# Nanobody substitutions at the C-terminal face of an integration host factor

A lone tryptophan, the last residue of the target chain, marked one edge of a largely helical site with a hydrophobic middle and charged margins. The target was an actinobacterial-type integration host factor from Coriobacteriia, possibly a single domain of it, and the binder was a 118-residue nanobody. All structures and outcomes were computed, not measured, and real binding may differ.

Target sequence: LDLLPAVHANLQSGPPRGPTFCPHPQMVPILTKEQRQENLAKGMQIRHQRAEYREQLKKGTLPLEKFFELADEGDQAASGMRVKAMITALPGYAETRAEQLMKKLHIASSRKVKGLGRNQRANLLSTLVRW

Starting nanobody: QVQLVESGGGLVQPGGSLRLSCAASGFSFRYAALTWVRQAPGKGPEWIAVIVYVITINRTDSTKGRFTISRDNAKNTLYLQMTSLKPEDTALYYCAKLYILRPGKDYRGPGTQVTVSS

Here is the predicted structure of the unmutated complex.
């Protein structure tokens, strides 16, 4: 996404631009120490929020339809969650059952919520409705 | 918090048409599982159709082809278009929100009466 790699060694392929263009760290176009620390904190916050969502899905305090709405609205903890992780959070869905469902619906095992196609999303939701 | 309010019922002649509306609030409408149910006096509830996201599922054979469930996400409104109405369609019609994996937690509106008579 917009989190750029902070790889100082992958700067431009020209040798004249390396040391000559880094007289002061604040003038270098790579991530600063403060930006790297901020990115790590964001990642930890996202992982924590994702764990919270899974607990709420398990307890039923977060309805699945609201979870999908959050993902549509750009919540990275929701949109970036693996579909298998979402399904296994739901009551009655151990990993084996989640894998079987995903195979039946032709959803790759590594798929993230934001990557679900319209038809895959519809079929998943309709399978999980109890009637 | 969840509110469902039906409208559009009334008296109609056999062969007529009617569109029922269900105004919804208090939940994520776009992804919700929504349904129309009817209940005639002395009979059990009859599930007509369900809409889940972009998929509709007909549940009652006698209304299949005559009744169409749909929704407008911009207006948070669920519809039931009824055509070729028969006296046996006379019933209280209500909409309901179904909970995923928790059927005992369904919420329904008060309903709107449809009466098909000459």
């Amino acid at each position: 996404l917009d989190l750029l790699p902070a790889v100082h060694a992958n700067l431009q392929s020209g040798p004249p631009r390396g040391p000559t263009f880094c007289p002061h760290p604040q003038m270098v176009p790579i991530l600063t120490k403060e930006q790297r620390q901020e990115n790590l904190a964001k990642g930890m916050q996202i992982r924590h929020q994702r764990a919270e969502y899974r607990e709420q899905l398990k307890k039923g305090t977060l309805p699945l339809e609201k979870f999908f709405e959050l993902a549509d609205e750009g919540d990275q903890a929701a949109s970036g969650m693996r579909v298998k992780a979402m399904i296994t959070a739901l009551p009655g869905y151990a990993e084996t059952r989640a894998e079987q469902l995903m195979k039946k619906l032709h959803i790759a095992s590594s798929r993230k919520v934001k990557g679900l196609g319209r038809n895959q999303r519809a079929n998943l939701l309709s399978t999980l409705v109890r009637w | 918090q969840v509110q469902l309010v039906e409208s559009g019922g009334g008296l109609v002649q056999p062969g007529g048409s009617l569109r029922l509306s269900c105004a919804a609030s208090g939940f994520s409408f776009r992804y919700a599982a929504l349904t129309w149910v009817r209940q005639a006096p002395g009979k059990g509830p009859e599930w007509i159709a369900v809409i889940v996201y972009v998929i509709t599922i007909n549940r009652t054979d006698s209304t299949k082809g005559r009744f169409t469930i749909s929704r407008d996400n911009a207006k948070n409104t669920l519809y039931l278009q009824m055509t070729s109405l028969k006296p046996e369609d006379t019933a209280l019609y209500y909409c309901a929100k179904l909970y995923i994996l928790r059927p005992g937690k369904d919420y329904r509106g008060p309903g709107t009466q449809v009466t098909v008579s000459s």

Residues were numbered sequentially along each chain, not by an antibody scheme. Initially, the binder's CDR1 loop faced the target's acidic E65, E69 and D72, CDR2 followed the stretch from R118 to W131, and CDR3 reached L64, L90 and L128. Each variant was built from and compared with the incumbent, the best design up to that point.

## I to S at position 55 and K to H at position 97

Binder I55 rested on target A122, while binder K97 formed a salt bridge with E65. The variant was predicted to bind far less avidly than the incumbent and was discarded. It could not be placed reliably on the target. Losing either hydrophobic contact or positive charge could have been responsible.

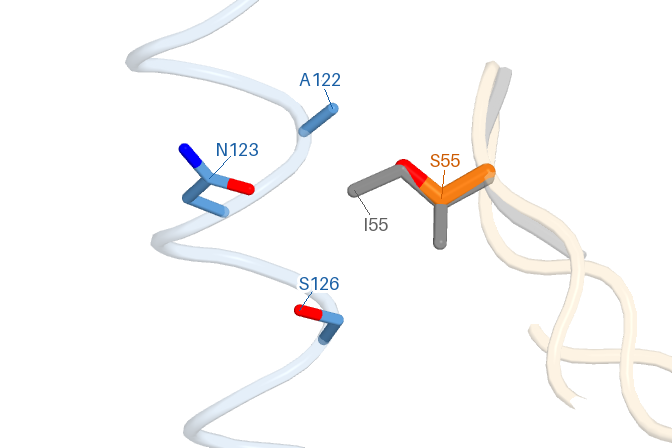
I to S at position 55, overlaid on the earlier pose, with the old side chain gray, the new one orange and target A122, N123 and S126 blue. Dashes in these pictures mark polar contacts in a single prediction; the discussion ignores those that don't recur across predictions.

## V to A at position 52 and R to Y at position 59

In CDR2, V52 lay against target L125, S126 and V129, and R59 against W131. For this variant, predicted binding deteriorated sharply, and the incumbent stayed. No dependable complex emerged. Alanine may have left a gap over the helix, although the tyrosine's effect was not separable.

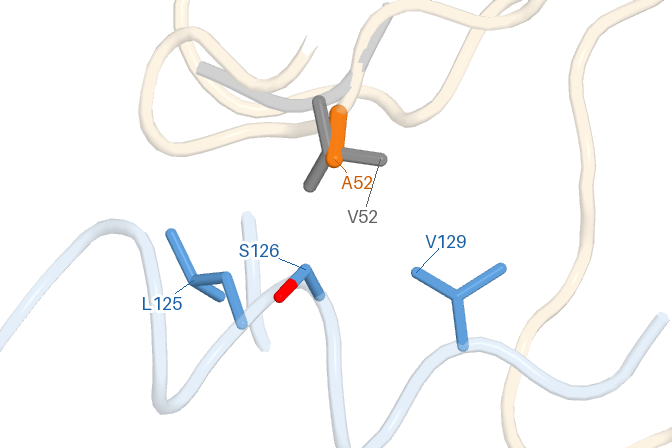
V to A at position 52, overlaid on the earlier pose beside target L125, S126 and V129.

## Y to R at position 31 and I to F at position 57

Binder Y31 sat among target E65, F68, E69 and L125 and hydrogen-bonded to D72 and R121, while binder I57 touched W131. The variant's computed affinity decreased greatly, and it was rejected. Its orientation was uncertain, but arginine plausibly suited neither the nonpolar part of this pocket nor the charge of R121.

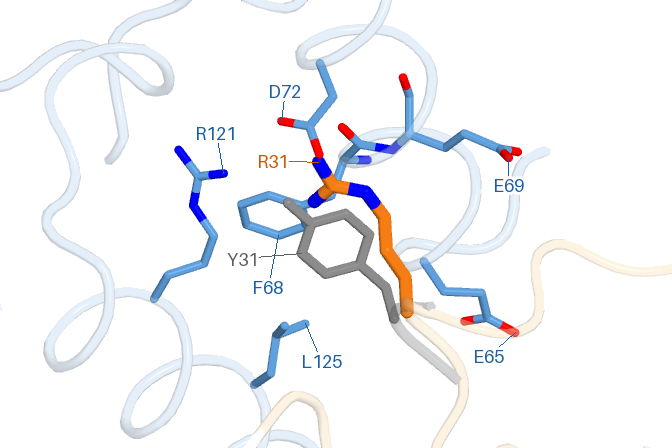
Y to R at position 31, overlaid on the earlier pose among target F68, D72, R121 and L125.

## R to K at position 30 and V to I at position 54

Binder R30 only grazed target D72, and binder V54 leaned on R118. Together the substitutions helped modelled binding, and both were carried forward. K30 formed a salt bridge with D72, I54 reached A122 as well as R118, and binder S28 picked up target K66. Better charge pairing, fuller packing or both probably contributed.

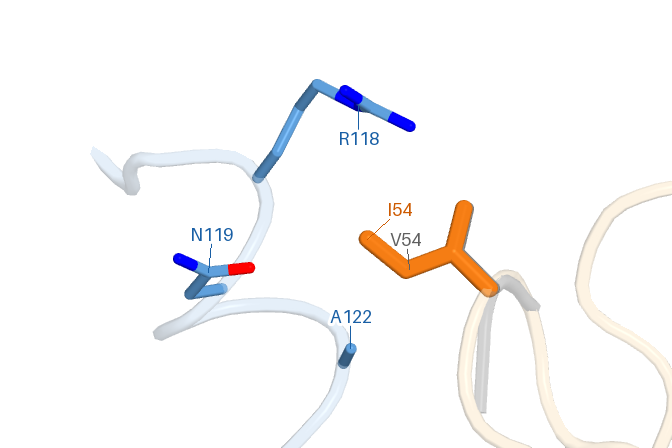
V to I at position 54, beside target R118, N119 and A122.

## S to E at position 28

In CDR1, S28 lay against target E65 and K66 and hydrogen-bonded to E69. The substitution was expected to weaken the interaction severely and was dropped. No trustworthy arrangement was found, but a longer, negative side chain would likely have been repelled by the target's glutamates.

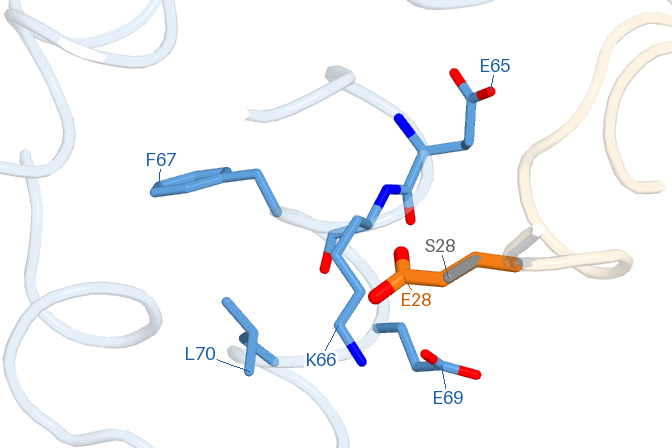
S to E at position 28, overlaid on the earlier pose near target E65, K66 and E69.

## K to V at position 30 and Y to F at position 53

Binder K30 paired with target D72, and binder Y53 covered R118, R121 and A122. This variant was expected to bind much less avidly than the incumbent, which remained. Its contacts could not be assigned. The lysine's charge and the tyrosine's hydroxyl disappeared together, so either might have mattered.

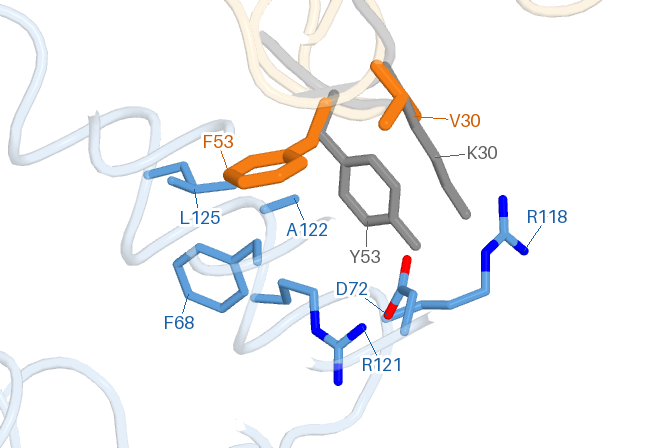
K to V at position 30 and Y to F at position 53, overlaid on the earlier pose near target D72, R118 and R121.

## Y to V at position 99 and R to F at position 102

In CDR3, Y99 brushed target V129 and R130, while R102 touched G60 and hydrogen-bonded to the K59 backbone. Predicted binding improved, and the variant became the incumbent. V99 made no lasting contact, whereas F102 lay across target K59, G60 and P91. Binder L98 lost contact with V129, and binder L101 with Y93. An aromatic ring against glycine and proline may have outweighed these losses, though neither substitution was tested alone.

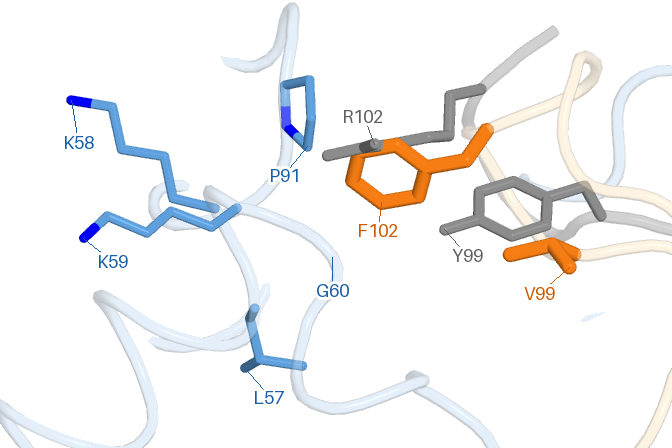
R to F at position 102 and Y to V at position 99, with target K59, G60 and P91.

## D to Y at position 106

D106, in CDR3, had no consistent contact with the target. The variant's computed affinity was roughly maintained, and the incumbent was kept. Y106 also stayed clear of the target, which probably explained the tolerance. Nearby, binder L101 gained a backbone hydrogen bond with target L128, binder P103 met R130, and binder F102 left K59.

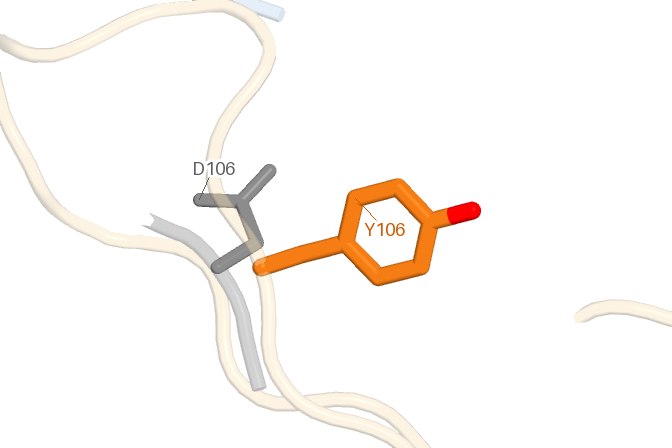
D to Y at position 106, with no target residue near enough to draw.

## Y to D at position 53

The ring of binder Y53 lay over target R118, R121 and A122. Aspartate greatly hindered modelled binding and was not adopted. No binding mode could be assigned with confidence. Although an acid might seem suited to arginines, the result suggested that broad packing along their side chains mattered more than opposite charge.

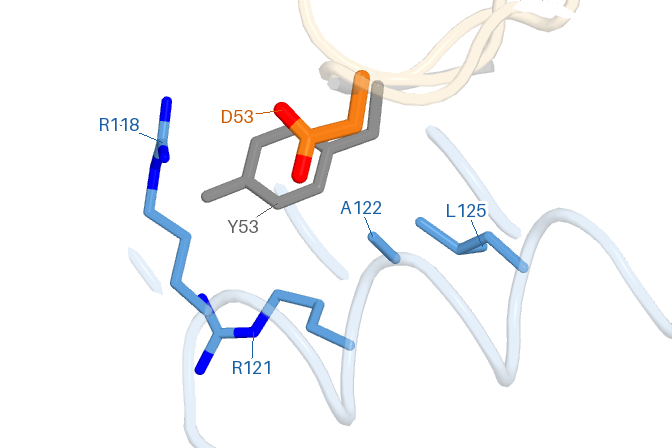
Y to D at position 53, overlaid on the earlier pose beside target R118, R121 and A122.

## I to T at position 57

Binder I57 contacted the target's terminal W131. The substitution was predicted to leave the interaction about the same and was not retained. T57 made no persistent contact, implying that this position contributed little to holding the tryptophan.

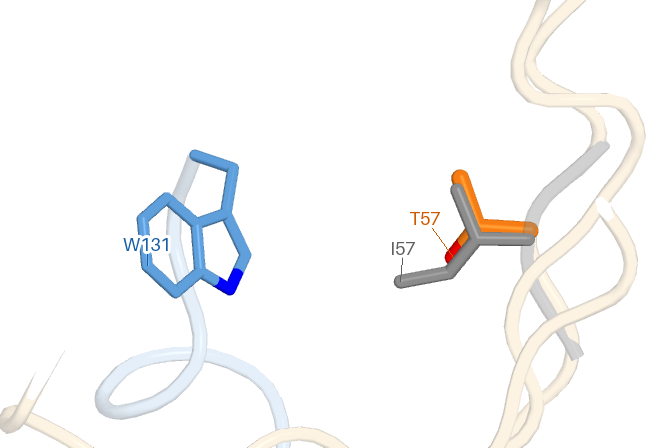
I to T at position 57, beside target W131.

## R to H at position 59 and F to L at position 102

Binder R59 flanked target W131, and binder F102 covered K59, G60 and P91. The variant was predicted to bind far less avidly than the incumbent and was set aside. The nanobody shifted on the target, with H59 still against W131 but L102 now against R130. Leucine may have been a poor replacement for the flat ring, although histidine could also have caused the shift.

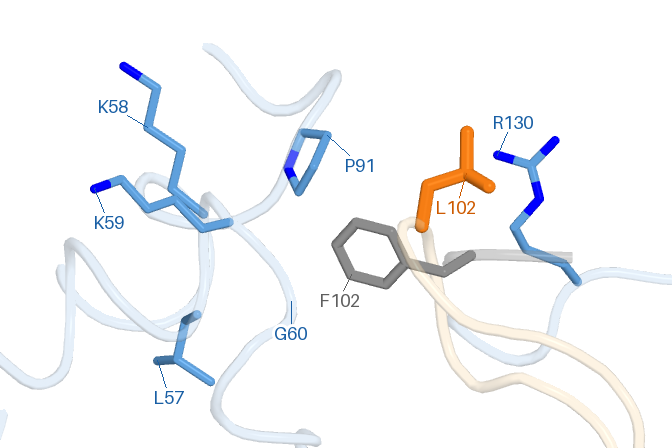
F to L at position 102, with target K59, G60, P91 and R130.

## L to A at position 101

In CDR3, L101 touched target L90, L128 and R130. Predicted binding improved, and alanine was carried forward. A101 kept the L90 contact and made a backbone hydrogen bond with L128. Binder I100 gained L64 and binder P103 gained R130, while binder A33 lost V129. The smaller side chain probably let the loop settle more closely against the target.

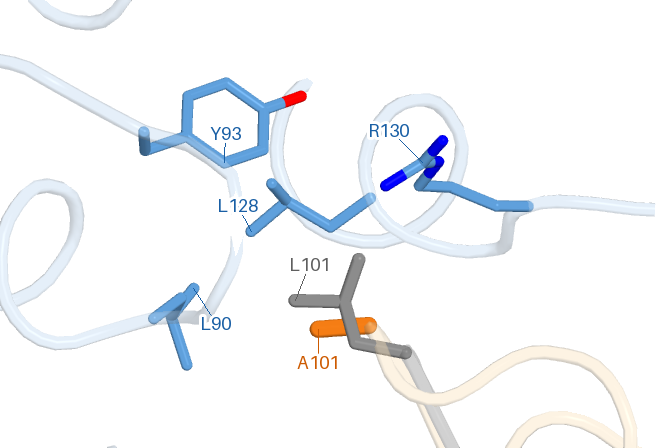
L to A at position 101, among target L90, Y93, L128 and R130.

## A to R at position 32 and I to A at position 54

Binder A32 scarcely reached target E65, while binder I54 rested on R118 and A122. The variant's computed affinity decreased steeply, so the incumbent stood. Without a reliable complex, crowding by arginine and lost packing at position 54 both remained plausible causes.

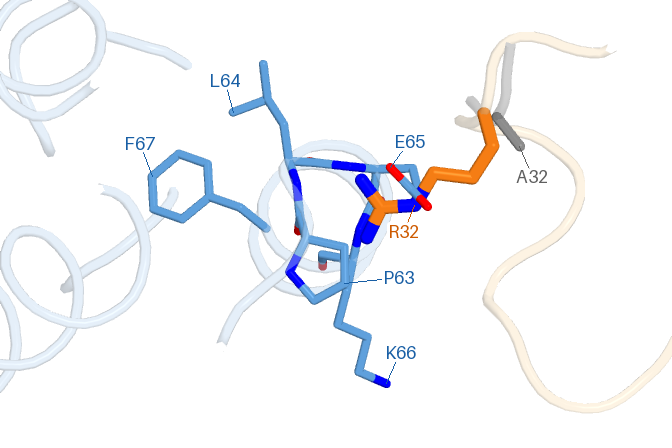
A to R at position 32, overlaid on the earlier pose near target L64, E65 and K66.

## Y to M at position 31 and I to T at position 100

Binder Y31 filled the pocket by target F68 and L125, bonding to D72 and R121, and binder I100 contacted L64, L128 and V129. The pair severely hindered modelled binding and was rejected. The variant's placement was unresolved. Methionine lacked the ring and hydroxyl, and threonine brought polarity to a hydrophobic patch, so both could have been costly.

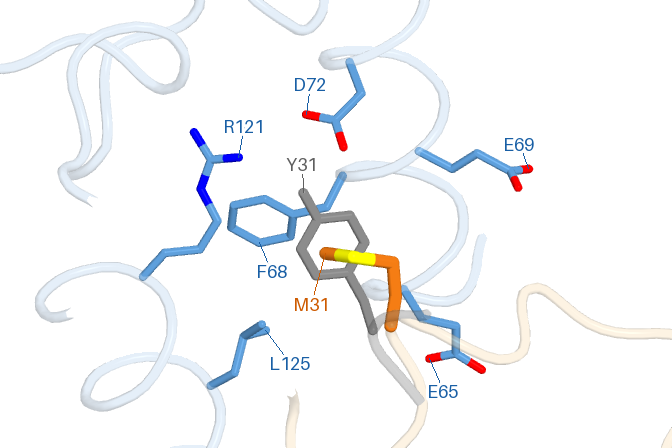
Y to M at position 31, overlaid on the earlier pose among target F68, D72, R121 and L125.

## Y to H at position 31 and P to A at position 103

Binder Y31 occupied the same pocket, and binder P103 lay against target R130. These substitutions were expected to weaken the interaction and were not kept. H31 preserved the hydrogen bonds to D72 and R121 but packed less widely, losing E69, and A103 moved to target G60 and P63.

Binder S28 traded its hydrogen bond with E69 for one to the E65 backbone. Binder I55 and I100 lost N123 and V129 respectively, whereas binder A33 regained V129 and binder V99 bonded to the R130 backbone. The smaller ring or a looser CDR3 might have explained the decline.

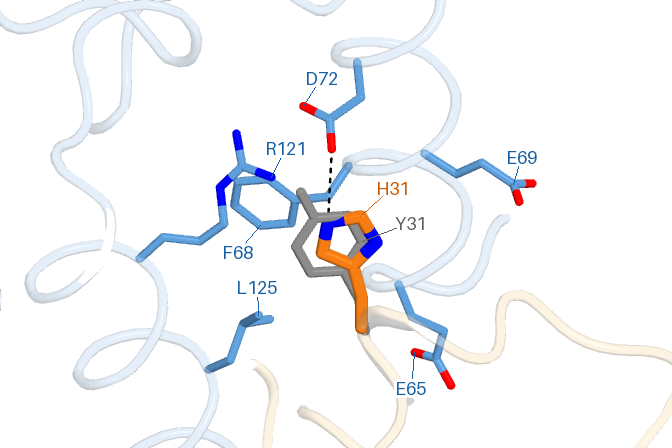
Y to H at position 31, among target E65, F68, E69, D72, R121 and L125.

## I to V at position 100

Binder I100 nestled against target L64, L128 and V129. The valine variant was predicted to bind less avidly than the incumbent and was discarded. V100 touched the same residues and binder A33 regained V129, but the backbone hydrogen bond between binder A101 and target L128 disappeared. Isoleucine's extra carbon may have helped fill the patch and position the loop.

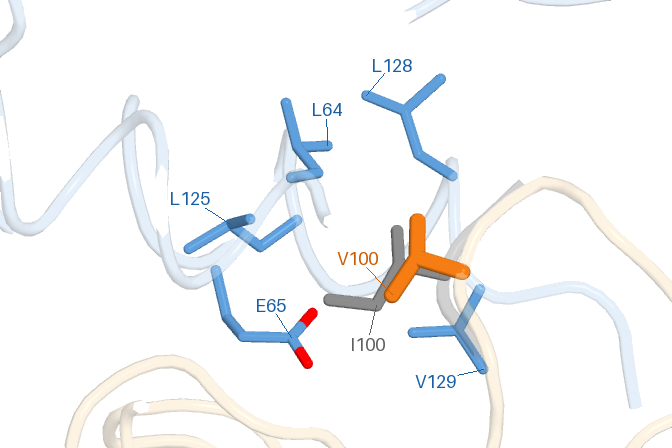
I to V at position 100, beside target L64, L128 and V129.

## The best design and the target's preferences

The best design overall was the variant that introduced A101, which also carried K30, I54, V99 and F102. It was predicted to bind far better than the start, and its interface was modelled with confidence.

Final nanobody: QVQLVESGGGLVQPGGSLRLSCAASGFSFKYAALTWVRQAPGKGPEWIAVIVYIITINRTDSTKGRFTISRDNAKNTLYLQMTSLKPEDTALYYCAKLVIAFPGKDYRGPGTQVTVSS

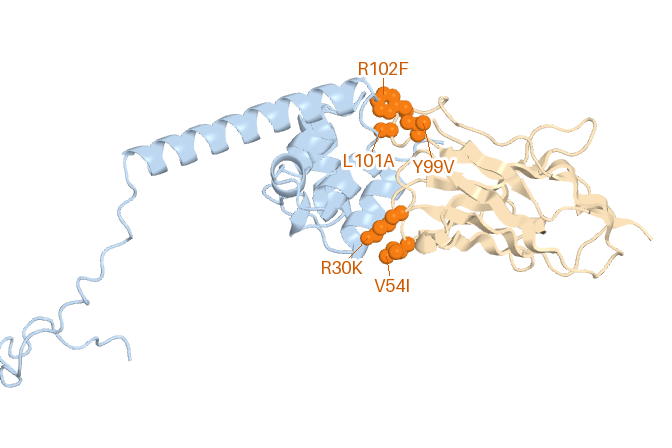
The whole final complex, with the target pale blue, the binder pale orange and side chains that differ from the start as orange spheres.

In CDR1, the predictions favored a small hydrogen-bonding residue at position 28 beside target E69, lysine at 30 opposite D72, and tyrosine at 31, combining aromatic packing with bonds to D72 and R121. In CDR2, they favored tyrosine at 53 and branched hydrophobic residues at 52, 54 and 55 along the target helix. Binder W47, V50, R59 and L98 surrounded target W131. In CDR3, they favored lysine at 97 opposite E65, isoleucine at 100 in the hydrophobic patch, alanine at 101 with its backbone bonded to L128, and phenylalanine at 102 over G60 and P91.

Single substitutions supported the preferences at positions 28, 53, 100 and 101, while the others rested on paired changes and modelled contacts. Threonine at 57 and tyrosine at 106 were tolerated without clear gain. The predictions disfavored acidic residues at 28 or 53, a shorter side chain at 100, and every combination that replaced Y31.